Binder side chains at the surface of a Rieske domain

A leucine set in a loop between a proline and a histidine is the landmark of this site on the target, a Rieske domain-containing protein from Actinomycetota. Facing it is a helical minibinder of 69 residues. Nothing here rests on measurement; every structure and every effect is predicted.

Target sequence: MSGVVVGRVDEIPVGEGRTFTVDGEQVAVYRMRDGSLRALGAVCPHLGGPLADGLTDDDAVVCPLHGRTYDLATGAELTGSGPGVCTHPVGAEPDGSIHISACRARTKP

Starting binder: QPTRWEVFKRLVIEKIPFEEGLDEYDAASRRLLKRRGLKNPLYVRRIAEKFMRSIVERNFEKLKEILSQ

Predicted complex (target, then binder):
Amino acid sequence: MSGVVVGRVDEIPVGEGRTFTVDGEQVAVYRMRDGSLRALGAVCPHLGGPLADGLTDDDAVVCPLHGRTYDLATGAELTGSGPGVCTHPVGAEPDGSIHISACRARTKP
Amino acid sequence: QPTRWEVFKRLVIEKIPFEEGLDEYDAASRRLLKRRGLKNPLYVRRIAEKFMRSIVERNFEKLKEILSQ
Repeated sequence: MSGVVVGRVDEIPVGEGRTFTVDGEQVAVYRMRDGSLRALGAVCPHLGGPLADGLTDDDAVVCPLHGRTYDLATGAELTGSGPGVCTHPVGAEPDGSIHISACRARTKP
Repeated sequence: QPTRWEVFKRLVIEKIPFEEGLDEYDAASRRLLKRRGLKNPLYVRRIAEKFMRSIVERNFEKLKEILSQ
């Protein structure tokens, strides 16, 4: 299974994230300046901050509450303060539909 | 100079004017991005405003739970 269709790319302004639910999990999808997508678990493990609302550059997102910072490609927490977040395979179809797979660790036996 | 968290608490608890809170949150966000070494951040003020409006308008109760920690 290549993933679940959750919405459309044009729902996400460039530079922003949007939360979708995939198999009961909240996943933040970010629309990057170069047209690519990134997907991370949407809930900051520190105090539950909404990562989809975080500030981004090309490489990282900053939680809007206490500023924990996560690598958009790997999910690693970049300040050394705590655990990272799961990453999700994500892509867009030519018609603009977004497909998201479950967290990599959970989709492998 | 206040942190984003301190500005956020003042907006929610002390109910300071939204534009004052946004100005301070934006300034605190830019200081944080510089401290974290993030280069070329995208749309800082727009994203800050989106977050703050969503909280003020829709989710004060969830926020109060977070602030109580």

That leucine, the target's Leu65, meets the binder's first and third helices. The second helix reaches the target's Leu55 and Thr69, while the loop after it and the third helix run past the target's Asp57, Gly15 and Glu16. Each design is made from, and compared with, the best binder so far, called the incumbent.

Design 1. The binder is altered by tyrosine in place of Leu33, and its predicted grip on the target loosens. From the second helix, leucine rests against the target's Leu55. The larger ring may not fit there, but the variant cannot be placed reliably, so its contacts are unknown. Leu33 stays.

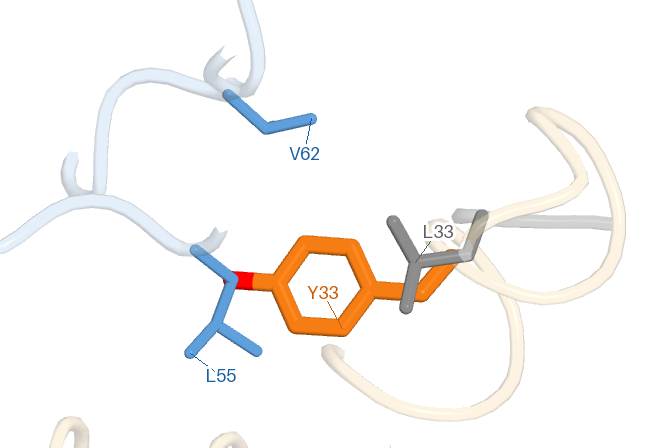
Tyrosine (orange) in place of Leu33 (gray), with the target's Leu55 and Val62 (blue). In every panel, a dashed line is a polar contact in that particular model; the text follows the consensus of the predictions, so the two can differ.

Design 2. With asparagine in place of Tyr43, predicted affinity is improved. In the binder's loop, tyrosine simply lies against the target's Gly15. Asparagine hydrogen-bonds to the target's Val14 backbone and to Glu16, and the binder's Leu42 now touches Val14 too. A short amide probably suits these polar groups better than a ring does. This design becomes the incumbent.

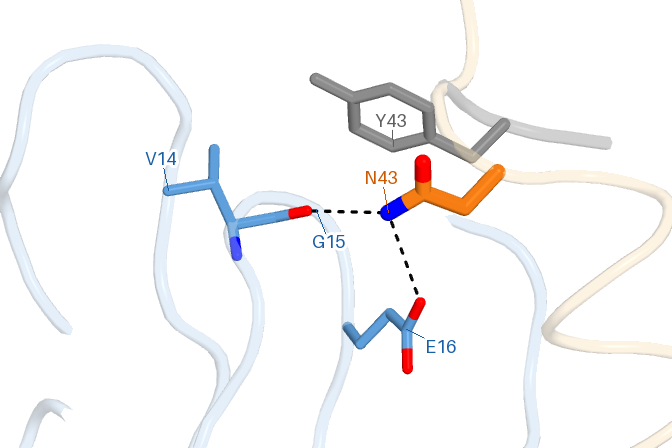
Asparagine in place of Tyr43, with the target's Val14, Gly15 and Glu16.

Design 3. When tyrosine is introduced in place of Lys50, the modelled complex is about as tight as before. Lysine, on the third helix, forms a salt bridge with the target's Glu16 and a hydrogen bond to its Gly17 backbone. Tyrosine instead leans on the target's Arg18 and Asp53, apparently an even trade. The edit is not kept.

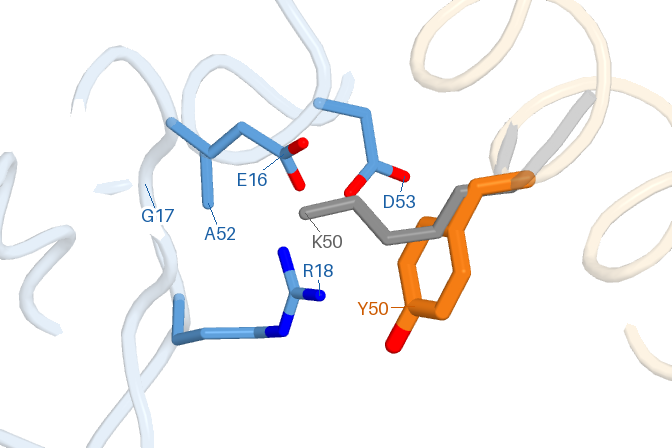
Tyrosine in place of Lys50, with the target's Glu16, Gly17, Arg18 and Asp53.

Design 4. For the variant with valine in place of Pro41 and arginine in place of Lys50, computed affinity improves greatly. In the loop, proline only grazes the target's Thr56, whereas valine sits against Leu55, Thr56 and Asp57. Arginine moves the salt bridge from the target's Glu16 to Asp53 and lies against its Arg18, despite their like charges. The binder's Lys39 and Asn40 lose backbone hydrogen bonds to the target. Neither edit can be credited alone, and both are carried forward.

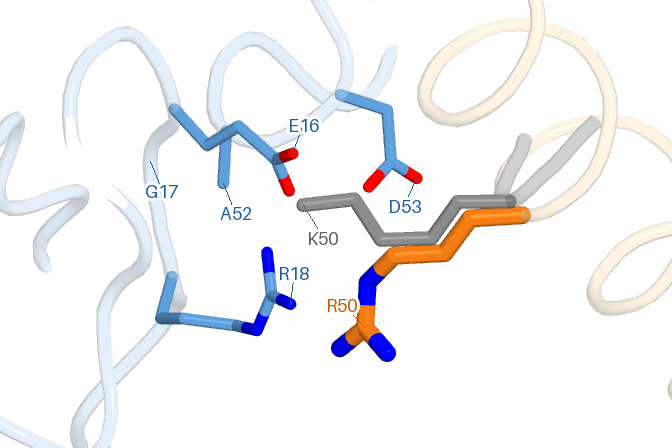
Arginine in place of Lys50, with the target's Glu16, Arg18 and Asp53.

Design 5. Relative to the incumbent, histidine in place of Phe8 and methionine in place of Leu42 make the predicted interaction weaker. Histidine, on the first helix, gives up most of phenylalanine's contact with the target's Leu65. Methionine keeps leucine's target partners, Val14, Gly15 and Arg33. A polar ring facing a hydrophobic side chain is a plausible cause, though the edits are not tested separately. Both are dropped.

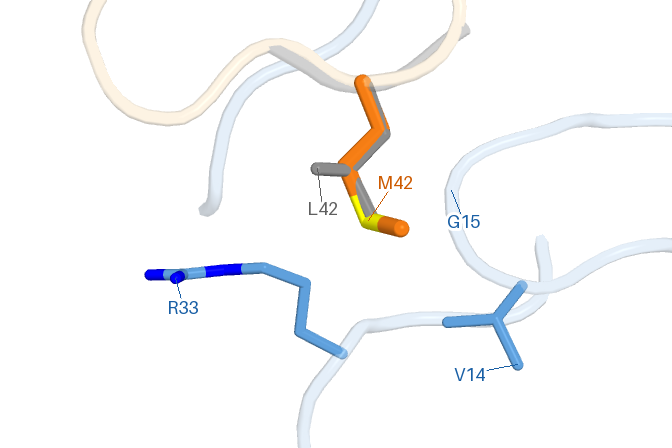
Methionine in place of Leu42, with the target's Val14, Gly15 and Arg33.

Design 6. Tryptophan in place of Arg4 seems to diminish predicted affinity sharply. Arginine, on the first helix, hydrogen-bonds to the target's Cys63 backbone and rests on Pro64. Tryptophan loses that bond but touches the target's Val62 as well as Pro64. Its broad, rigid ring may be hard to accommodate here. Arg4 stays.

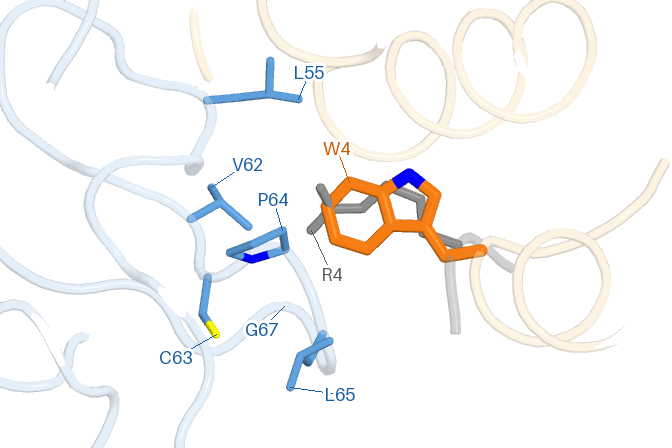
Tryptophan in place of Arg4, with the target's Val62, Cys63 and Pro64.

Design 7. The binder is altered by leucine in place of Phe8, and its modelled grip tightens. Both side chains contact the target's Leu65, but now the binder's Leu63 reaches it too, and the binder's Arg36 picks up the target's Thr79. A smaller group that is still hydrophobic may let its neighbours settle closer. Leu8 joins the incumbent.

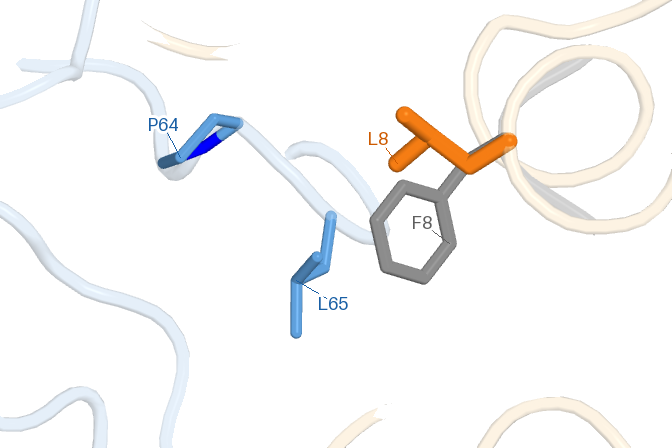
Leucine in place of Phe8, with the target's Pro64 and Leu65.

Design 8. With threonine in place of Tyr25 and lysine in place of Arg46, expected affinity is greatly reduced. In the incumbent, Tyr25 on the second helix hydrogen-bonds to the target's Pro64 backbone, and Arg46 on the third forms a salt bridge with its Glu16. Threonine is probably too short for tyrosine's bond, but the variant has no trustworthy pose and neither edit can be singled out. Both are set aside.

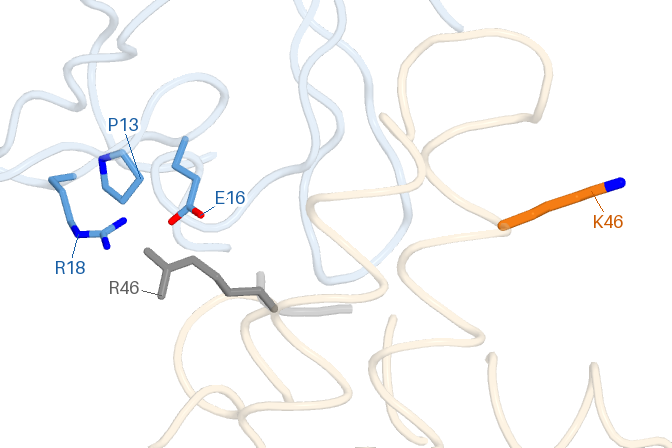
Lysine in place of Arg46, laid onto the earlier design's pose, with the target's Pro13, Glu16 and Arg18.

Design 9. When leucine is introduced in place of Met52, the predicted strength of the complex is essentially no different. Neither side chain makes lasting contact with the target from this third-helix position, which probably explains the indifference. Met52 remains.

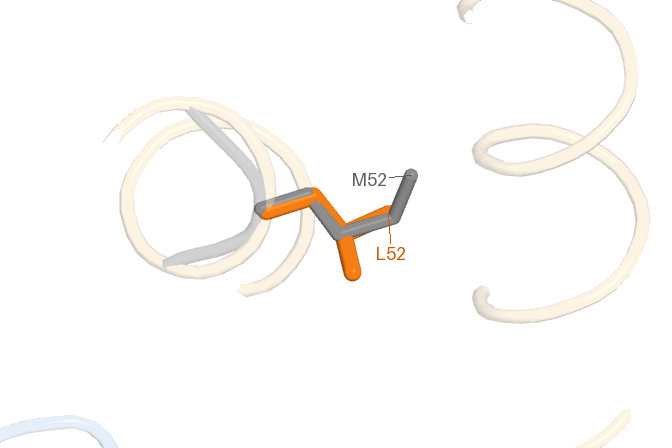
Leucine in place of Met52, with no target residue near enough to draw.

Design 10. For the variant with leucine in place of Arg4, computed affinity holds steady. Leucine keeps the contact with the target's Pro64 and loses the bond to Cys63. New backbone hydrogen bonds may compensate, linking the binder's Trp5 and Lys39 to the target's Leu65 and Asp57 respectively. This points to bulk as tryptophan's likelier problem at position 4. The incumbent stands.

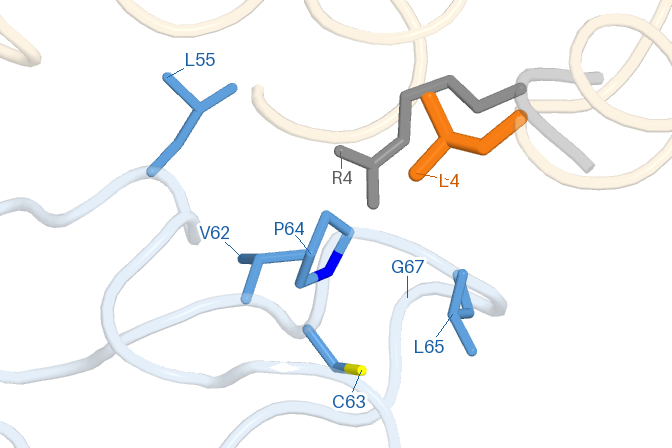
Leucine in place of Arg4, with the target's Cys63, Pro64 and Leu65.

Design 11. Relative to the incumbent, lysine in place of Arg36 makes the modelled interaction neither clearly stronger nor weaker. From the second helix, arginine hydrogen-bonds to the target's Gly67 backbone and Thr69, and touches Thr79. Lysine keeps only the bond to Thr69, suggesting that the other contacts add little. Arg36 is retained.

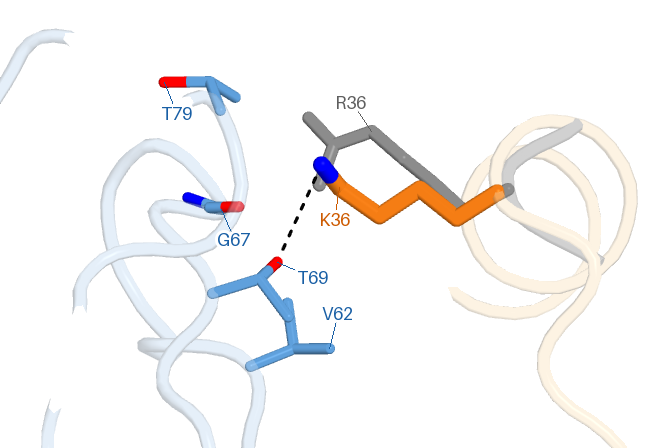
Lysine in place of Arg36, with the target's Gly67, Thr69 and Thr79.

Design 12. Threonine in place of Trp5 seems to leave predicted affinity intact. Tryptophan, on the first helix, covers the target's Leu65 and His66. Threonine still touches His66 and hydrogen-bonds to the Leu65 backbone, which may make up for the lost ring. The incumbent keeps Trp5.

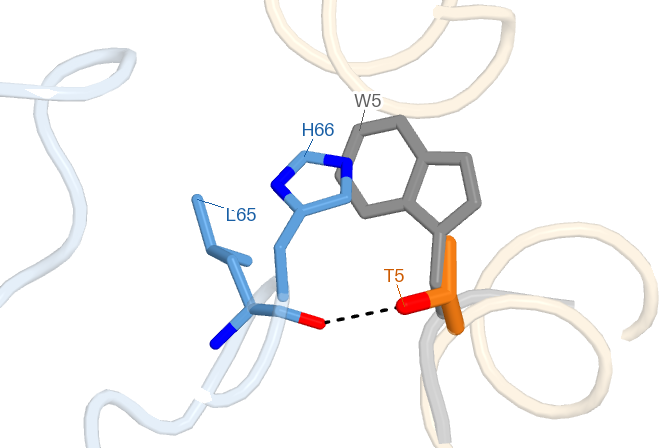
Threonine in place of Trp5, with the target's Leu65 and His66.

Design 13. The binder is altered by arginine in place of Leu38, and its computed grip stays much as it was. This loop position exchanges simple contact with the target's Asp57 for a salt bridge. The attraction may only repay the cost of stripping water from the charges. Leu38 stays.

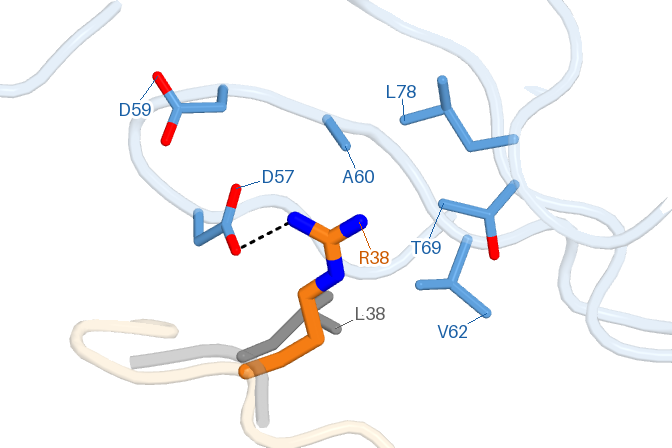
Arginine in place of Leu38, with the target's Asp57, Asp59 and Val62.

Design 14. With tyrosine in place of Leu63, predicted affinity is improved. Leucine, on the third helix, presses on the target's Leu65, while tyrosine only brushes Leu65 and Pro50. The binder's Trp5 gains contact with the target's Leu47, but the binder's Leu8 parts from Leu65. These contacts do not clearly explain the gain. Tyr63 is carried forward.

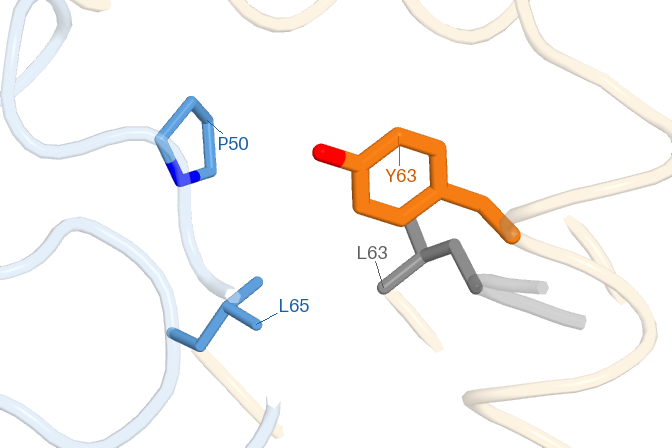
Tyrosine in place of Leu63, with the target's Pro50 and Leu65.

Design 15. When arginine is introduced in place of Trp5, the modelled complex is weaker. Tryptophan spans the target's Leu47, Leu65 and His66. Arginine hydrogen-bonds to His66 but leaves both leucines. Since threonine is tolerated in an earlier incumbent, a charge beside this hydrophobic patch may matter more than the missing ring. Trp5 remains.

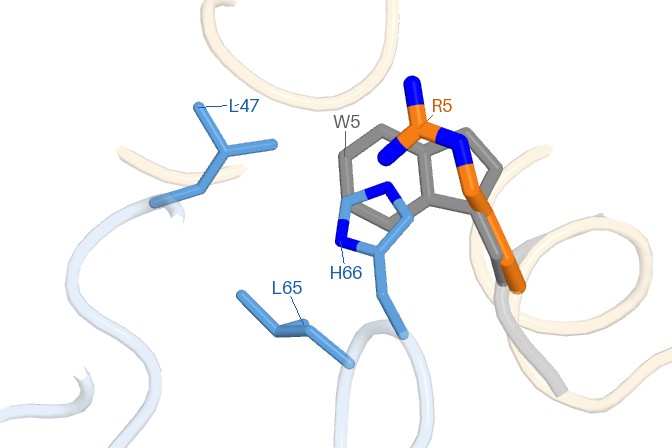
Arginine in place of Trp5, with the target's Leu47, Leu65 and His66.

Design 16. For the variant with valine in place of Arg4, expected affinity holds steady. Valine loses the bond to the target's Cys63 and merely skims Pro64 and Leu65, while the binder's Leu32 and Leu38 gain contacts elsewhere. Again arginine's hydrogen bond looks dispensable. The edit is not adopted.

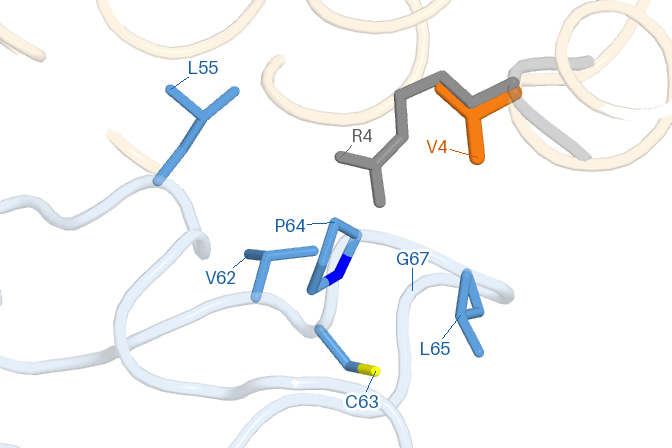
Valine in place of Arg4, with the target's Cys63, Pro64 and Leu65.

The best of the series is design 14, predicted with a confident interface to bind far better than the starting binder. It carries Leu8, Val41, Asn43, Arg50 and Tyr63.

Final binder: QPTRWEVLKRLVIEKIPFEEGLDEYDAASRRLLKRRGLKNVLNVRRIAERFMRSIVERNFEKYKEILSQ

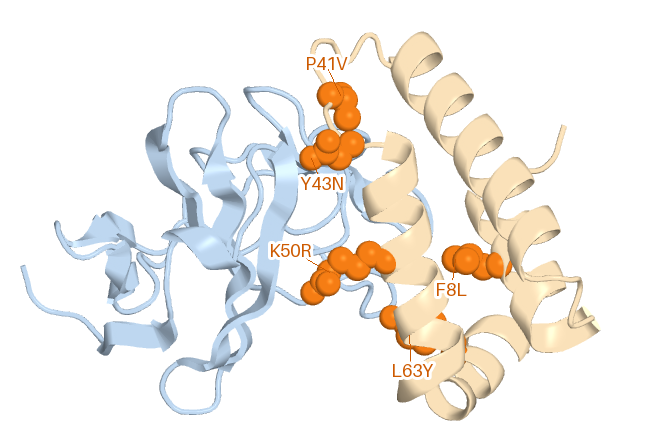
The final complex, with the target pale blue, the binder pale orange and the side chains that differ from the start as orange spheres.

What does this target want from a binder? Around its Leu65, the predictions favor uncharged, mostly hydrophobic partners: the binder's Trp5 and Phe51, with leucine over phenylalanine at position 8 and tyrosine over leucine at 63. The target's Leu55 is met by the binder's aliphatic Leu33, Val41, Val44 and Ile47.

Along the target's Val14 to Arg18, the predictions favor a short hydrogen-bonding residue at binder position 43, while the binder's Arg46 pairs with Glu16. The binder's Val41 and Arg50 are favored as a pair, although the salt bridge to the target's Asp53 is absent from the final model. The binder's Tyr25 and Arg36 supply hydrogen bonds on either side of the landmark leucine.

The predictions tolerate leucine or valine at binder position 4, threonine at 5, lysine at 36, arginine at 38 and leucine at 52. They disfavor tryptophan at 4, arginine at 5 and, with no reliable pose to show why, tyrosine at 33. They also disfavor the binder pairs His8 with Met42 and Thr25 with Lys46.